# Tuning a minibinder against a bacterial DUF3368 protein

Our target is a bacterial DUF3368 domain-containing protein: MPEIIFDTCVLSNFALTGSLPLIRTLYPTSAFVSEMVVLENLRGIQKGISALAAVRTALNEGGLQEISLLHPEERRLFENLSVSLGFGESSCIAIARQRGYVFACDDRAARKEATLCGVRLTGTVGILIKATRNGILDLKKANSLLKKMVAEGFFAPVQRIERHMVQ

We start from this minibinder: DEYEEKFEKMVELFEKFLEEYRKAKEEGKSVEEKMELFEKFVEEVREVFPGVDDEEIYLKIWLAFDLYGGEDSDEISDLHIEYVQKKNQ

Predicted complex (target, then binder):
């Protein structure tokens, strides 16, 4: 199972819909967040978005693991990317490049920069499809979650997940 | 719906590309020959979605990898990364 590092917005999609436990089931020992993503999550909670506290619960219980920019190469790339990207995104890309993690991100600009850095990507819809292929969700439930995420502000690249996508 | 038809056509194009890619891999084709197959696929997707900028085309291609790549997804992701890097030089 490849290690995966999560952008703030992807985590929020799952937290806002009560589906964050899916991430622990899919990536039981391999799901990471950067310290910058943790700070962004805390800011969301402080603004009154109480459902985002599910991320704190996952961190405390070991379903998500916080990691820091440890290598000079990570810090250098983080600083360069932070000129045009948010700190959460920049830290995730820097770590993913250095450590060979997959980056879970939906933001168009961040996905472009990650690709330019040679970082492999997934996103919110890809994670839902993986959960469905693995039998953790059925198709009806996956589409119910997608619809709820869109209602909470997710700009999804597809309107629905089709049966042929999960076979 | 017109968008659904375009999306289904893109899926057909991606599945055709996957078949051609797997055959080229079995035949021992070069990295450049496999990249030509990928470039043909990208151009076919542009024709399905006229007037869409390159970055939105690349997002659709990343979605296709997530949806349909299977065992080949890592290798094809590397091909896509190389393509994007080359186009941005």
């Amino acid at each position: 199972m490849p290690e995966i590092i999560f952008d703030t917005c992807v985590l929020s999609n799952f937290a806002l819909t009560g589906s964050l436990p899916l991430i622990r089931t899919l990536y039981p020992t391999s799901a990471f967040v950067s310290e910058m993503v943790v700070l962004e999550n805390l800011r969301g909670i402080q603004k009154g978005i109480s459902a985002l506290a599910a991320v704190r619960t996952a961190l405390n219980e070991g379903g998500l693991q916080e990691i820091s920019l440890l290598h000079p190469e990570e810090r250098r790339l983080f600083e360069n990317l932070s000129v045009s990207l948010g700190f959460g995104e920049s830290s995730c890309i820097a770590i993913a490049r250095q450590r060979g993690y997959v980056f879970a991100c939906d933001d168009r600009a961040a996905r472009k920069e990650a690709t330019l850095c040679g970082v492999r990507l997934t996103g919110t819809v890809g994670i839902l499809i993986k959960a469905t292929r693995n039998g953790i969700l059925d198709l009806k439930k996956a589409n119910s979650l997608l619809k709820k995420m869109v209602a909470e502000g997710f700009f999804a690249p597809v309107q629905r997940i089709e049966r042929h996508m999960v076979q | 719906d017109e968008y659904e038809e375009k999306f289904e056509k893109m899926v057909e194009l991606f599945e055709k590309f996957l078949e051609e890619y797997r055959k080229a891999k079995e035949e021992g084709k070069s990295v450049e020959e496999k990249m030509e197959l990928f470039e043909k696929f990208v151009e076919e997707v542009r024709e399905v979605f006229p007037g869409v900028d390159d970055e939105e085309i690349y997002l659709k291609i990343w979605l296709a990898f997530d949806l349909y790549g299977g065992e080949d997804s890592d290798e094809i992701s590397d091909l896509h990364i190389e393509y994007v890097q080359k186009k941005n030089q």

Every structure and binding outcome here is a computer prediction, not a measurement.

## 1. Leu67Phe

Versus the starting design, our first parent sequence, Leu67Phe is predicted to bind about equally well. This enlarges a hydrophobic side chain in the binder's third helix, but neither version docks convincingly, so we have no contacts to interpret. Leucine stays.

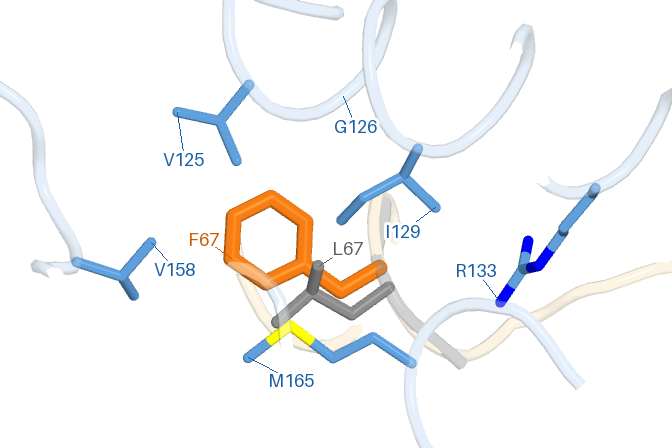
Leu67Phe near target Ile129, Val158 and Met165, with the old side chain gray, the new one orange and target residues blue. Throughout, dashed lines are the polar contacts of just the one model drawn; some don't hold up in repeat predictions, and the text doesn't count them.

## 2. Ile81Ser

My guess, from the prediction, is that Ile81Ser weakens binding. The binder's fourth helix trades a branched hydrocarbon for a small polar group. Lost hydrophobic surface could matter, though both placements are uncertain. We keep the parent sequence.

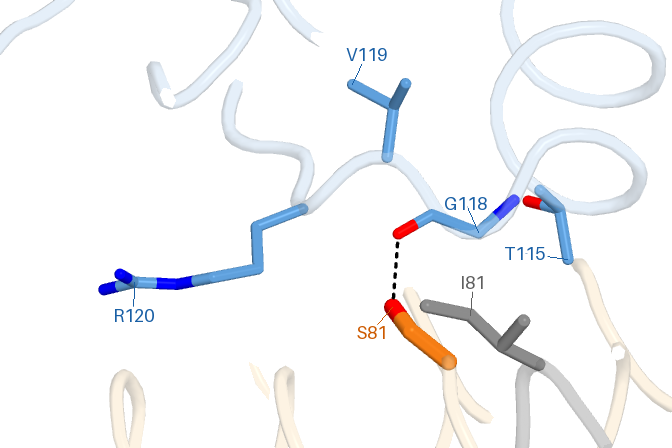
Ile81Ser near target Thr115, Gly118 and Arg120.

## 3. Asp53Glu+Ile81Ser

Predicted binding verdict for Asp53Glu+Ile81Ser: worsened. Lengthening an acidic side chain in a binder loop does not rescue the serine, and there is still no reliable docking to examine. We drop both.

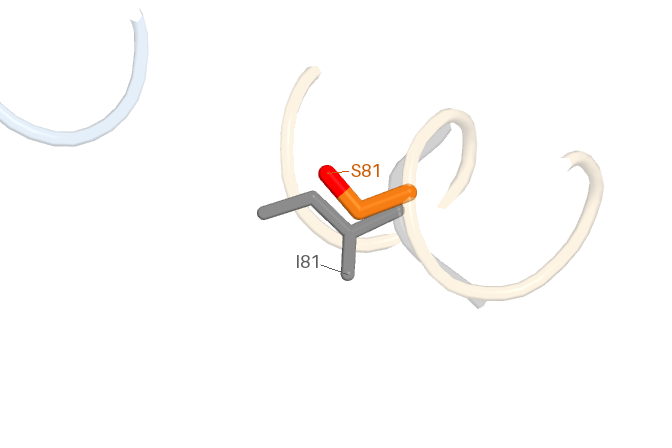
Ile81Ser, with the old binder laid onto the new pose and no target residue close enough to draw.

## 4. Ile81Asp

Versus the parent sequence, Ile81Asp is expected to bind worse. Docking remains unresolved, but a charged replacement has now lost ground as well as a neutral one, suggesting that this position prefers something nonpolar. Isoleucine stays.

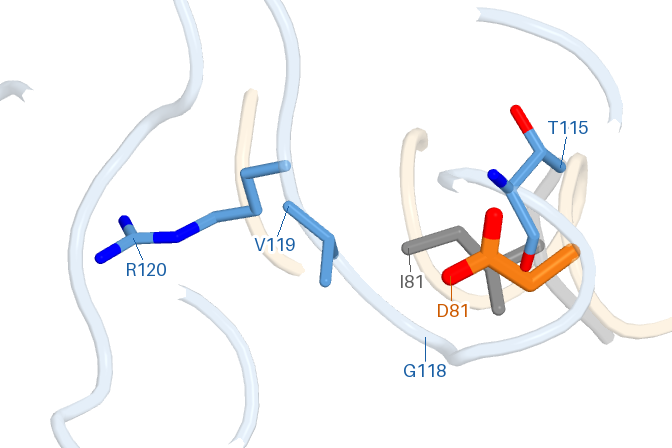
Ile81Asp near target Thr115, Gly118 and Arg120.

## 5. Asp72Glu+Asp74Pro

My reading is that Asp72Glu+Asp74Pro strengthens predicted binding. Now we get a credible complex. The binder's loop residue Glu72 forms salt bridges with target Lys130 and Arg133, while Pro74 rests against target Arg120.

Glutamate reaches farther than aspartate, and proline may steady the start of the fourth helix. We cannot divide the credit, and both enter the parent sequence.

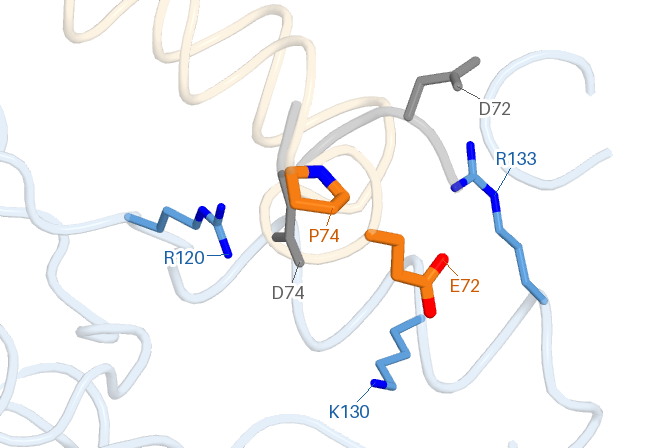
Asp72Glu+Asp74Pro with target Arg120, Lys130 and Arg133, the old binder laid onto the new pose.

## 6. His80Leu+Gln85Arg

Computed binding verdict for His80Leu+Gln85Arg: worsened. In the fourth helix, His80 only grazes target Thr115, and leucine makes no lasting contact. Gln85 lies against target Leu116 and hydrogen-bonds to its backbone, whereas arginine merely brushes Cys117 and Gly118.

That lost bond is a plausible cost, although contacts shift elsewhere too. We keep neither substitution.

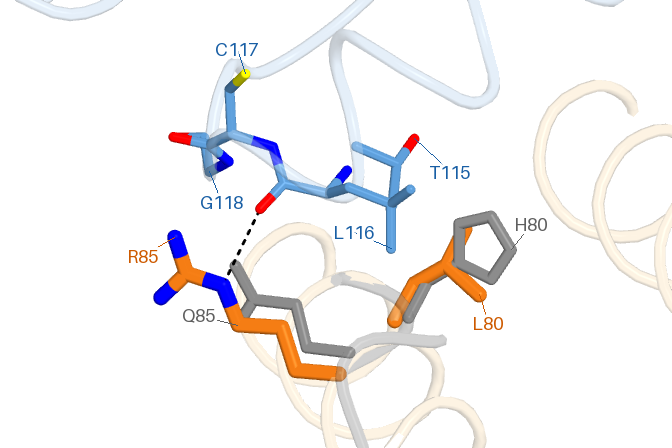
His80Leu+Gln85Arg beside target Thr115, Leu116, Cys117 and Gly118.

## 7. Asp78Ser

Versus the parent sequence, Asp78Ser is predicted to bind far worse. Asp78, in the binder's fourth helix, makes a salt bridge with target Arg120. With uncharged serine, the complex no longer has a dependable arrangement. I infer that this charge pair is an anchor, and we retain it.

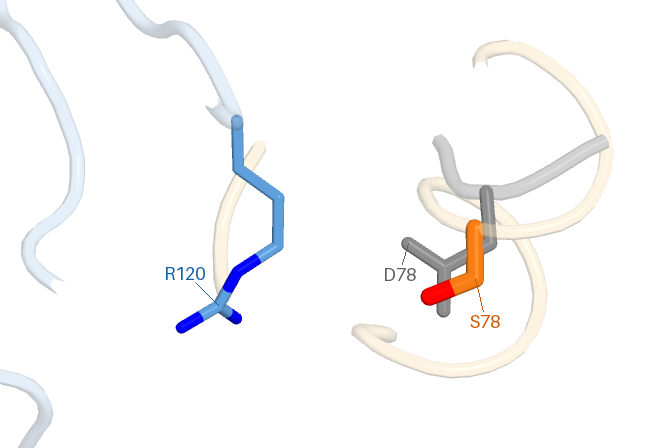
Asp78Ser with target Arg120.

## 8. Pro74Gln+Asn88Ser

My guess from the model is that Pro74Gln+Asn88Ser greatly weakens binding. In the parent sequence, Pro74 meets target Arg120 and Asn88 meets target Leu116, at opposite ends of the fourth helix. The candidate loses its well-defined docking. Either the missing rigid ring or the shortened side chain could be responsible, so both substitutions go.

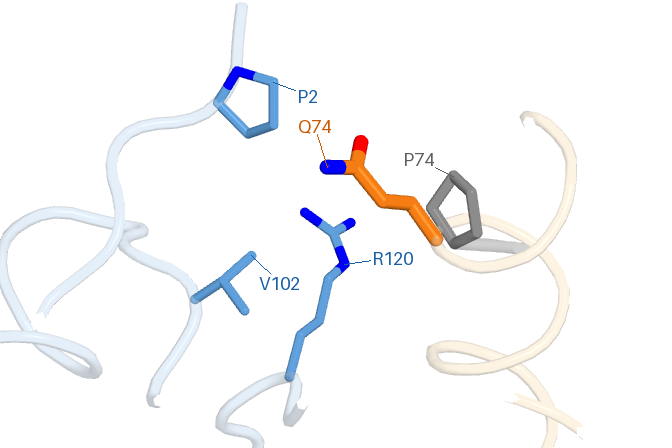
Pro74Gln near target Pro2, Val102 and Arg120.

## 9. Trp62Leu

Predicted binding verdict for Trp62Leu: greatly improved. Tryptophan, in the binder's third helix, leans on target Arg111 and Lys112 and hydrogen-bonds to Thr115. Leucine keeps Arg111 and picks up target Leu121.

Notice that we give up a hydrogen bond, along with binder Glu72's packing against target Lys130, and still come out ahead. The smaller side chain probably fits this nonpolar spot better. Leu62 joins the parent sequence.

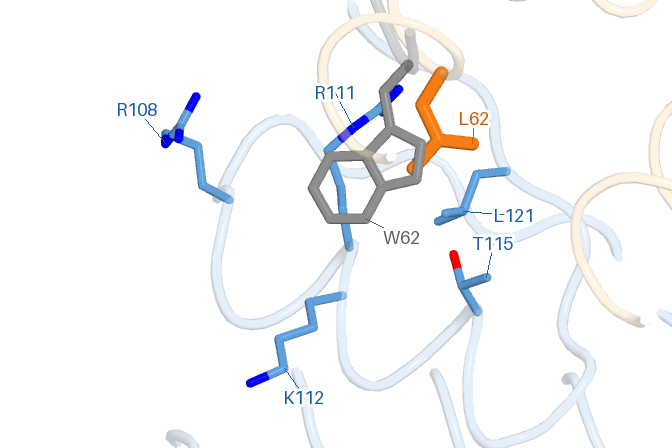
Trp62Leu among target Arg111, Lys112, Thr115 and Leu121.

## 10. Asp66Phe+Leu67Ile

Versus the parent sequence, Asp66Phe+Leu67Ile is modelled as binding far worse. In the third helix, Asp66 pairs with target Arg111 and touches Thr122, while Leu67 nestles against target Ile129 and Met165. After the substitutions, the binder cannot be placed reliably. Removing the charge is one suspect, and reshaping the hydrophobic side chain is another. We discard both.

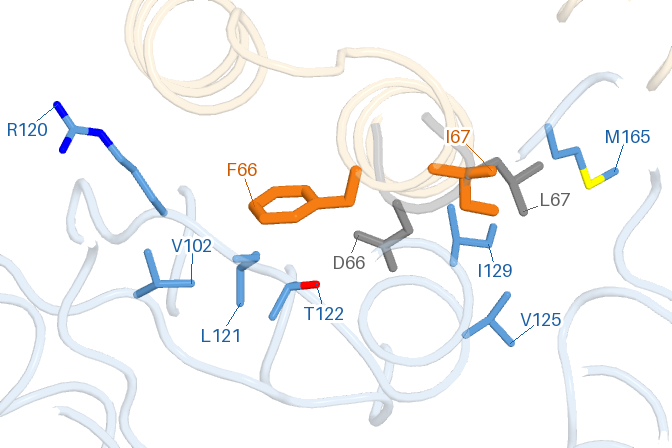
Asp66Phe+Leu67Ile near target Thr122, Ile129 and Met165, the variant laid onto the earlier design's pose.

## 11. Leu67Tyr

I take from the prediction that Leu67Tyr sharply weakens binding. Tyrosine keeps leucine's partners, target Ile129 and Met165, and adds Val158, so the contacts alone don't explain the drop. Its bulk or hydroxyl may suit this hydrophobic patch poorly. Phenylalanine made little difference earlier, but in a design without a clear interface. Leucine stays.

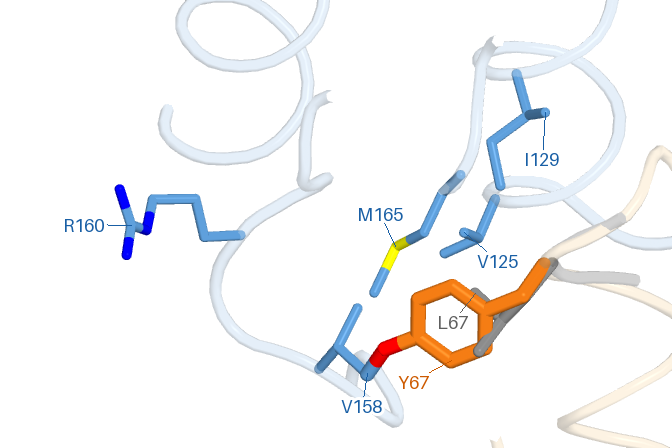
Leu67Tyr against target Ile129, Val158 and Met165.

## 12. Glu8Lys+Tyr68Asn

Expected binding verdict for Glu8Lys+Tyr68Asn: improved. In the first helix, Glu8 skims target His164, and lysine has no persistent partner. In the third, Asn68 preserves tyrosine's backbone hydrogen bond to target Arg133 and adds another bond to that arginine.

An amide is a good acceptor for arginine, though we never see this substitution alone. Both carry forward.

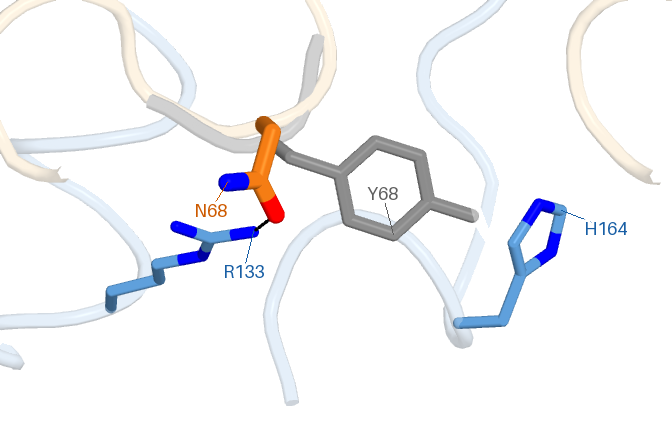
Tyr68Asn with target Arg133 and His164.

## 13. Val31Phe+Glu55Asp+Leu63Asn

Versus the parent sequence, Val31Phe+Glu55Asp+Leu63Asn is predicted to bind better. Binder position 31, in the second helix, has no regular target contact either way. In the third helix, Asp55 keeps glutamate's salt bridge with target Lys112, and Asn63 sits against target Pro157 as leucine does. These unchanged partners leave the gain unexplained. We adopt all three.

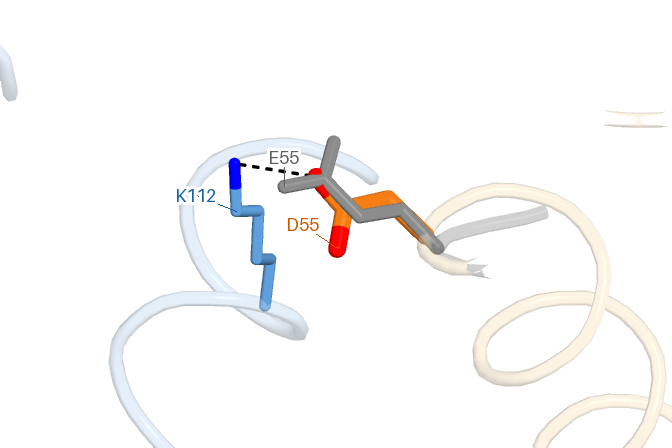
Glu55Asp with target Lys112.

## 14. Val11Phe+Val84Ile

My guess, following the model, is that Val11Phe+Val84Ile greatly weakens binding. Val11, in the first helix, makes no sustained target contact, but phenylalanine reaches target His164 and Met165. In the fourth helix, Ile84 adds target Leu116 to valine's contact with Thr115. More contact does not help here, perhaps because the extra bulk crowds the interface. Both valines stay.

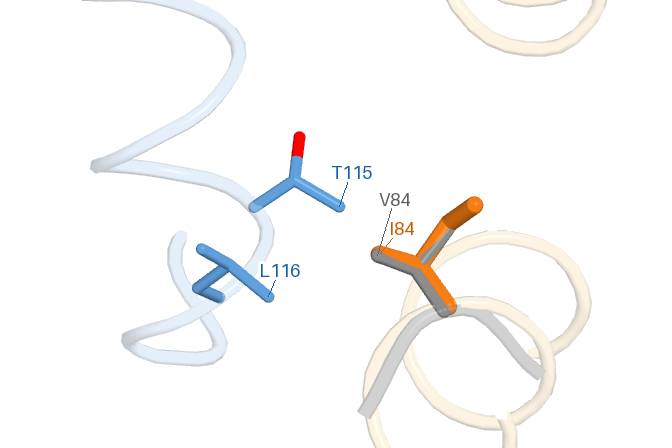
Val84Ile beside target Thr115 and Leu116.

## 15. Val11Phe+Gln85Lys

Computed binding verdict for Val11Phe+Gln85Lys: much worsened. Phe11 again reaches target His164 and Met165, and binder Glu15 loses its hydrogen bond to His164. Lys85 only skirts target Thr115 and Leu116, giving up glutamine's bond to the Leu116 backbone.

Phe11 features in two large setbacks, and both basic replacements for Gln85 lose the same bond, but none is tested alone. The parent sequence stands.

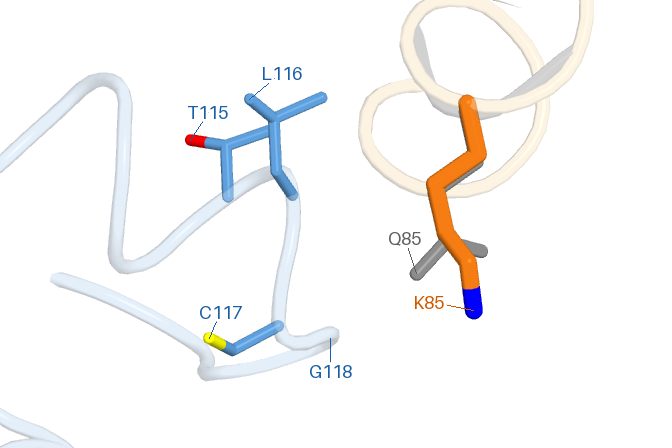
Gln85Lys near target Thr115, Leu116, Cys117 and Gly118.

## What this target wants

Our best design carries Glu8Lys+Val31Phe+Glu55Asp+Trp62Leu+Leu63Asn+Tyr68Asn+Asp72Glu+Asp74Pro. It docks confidently and is predicted to bind far better than the start.

Here is its sequence: DEYEEKFKKMVELFEKFLEEYRKAKEEGKSFEEKMELFEKFVEEVREVFPGVDDDEIYLKILNAFDLNGGEESPEISDLHIEYVQKKNQ

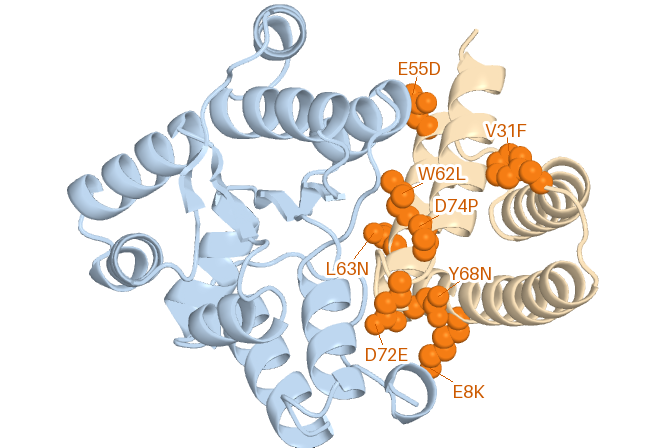
The final complex, with the target pale blue, the binder pale orange and side chains that differ from the start as orange spheres.

The predictions favor acidic side chains facing the target's basic ones, chiefly from the binder's third and fourth helices and their connecting loop. Binder Asp78 with target Arg120 has the most direct support. Binder Asp55, Glu56, Asp66 and Glu72 pair with target Lys112, Arg108, Arg111 and Arg133, respectively.

They also favor medium-sized hydrophobic residues: binder Leu62 against target Leu121, Leu67 against Ile129, Val158 and Met165, and Ile81 against Gly118 and Arg120. With less certainty, they favor binder Pro74 beside target Arg120, and amides at 68 and 85 that hydrogen-bond to target Arg133 and the Leu116 backbone.

In the binder, they argue against tryptophan at 62, tyrosine at 67, polar residues at 81 and losing the charge at 78, and more tentatively against phenylalanine at 11 or a positive charge at 85.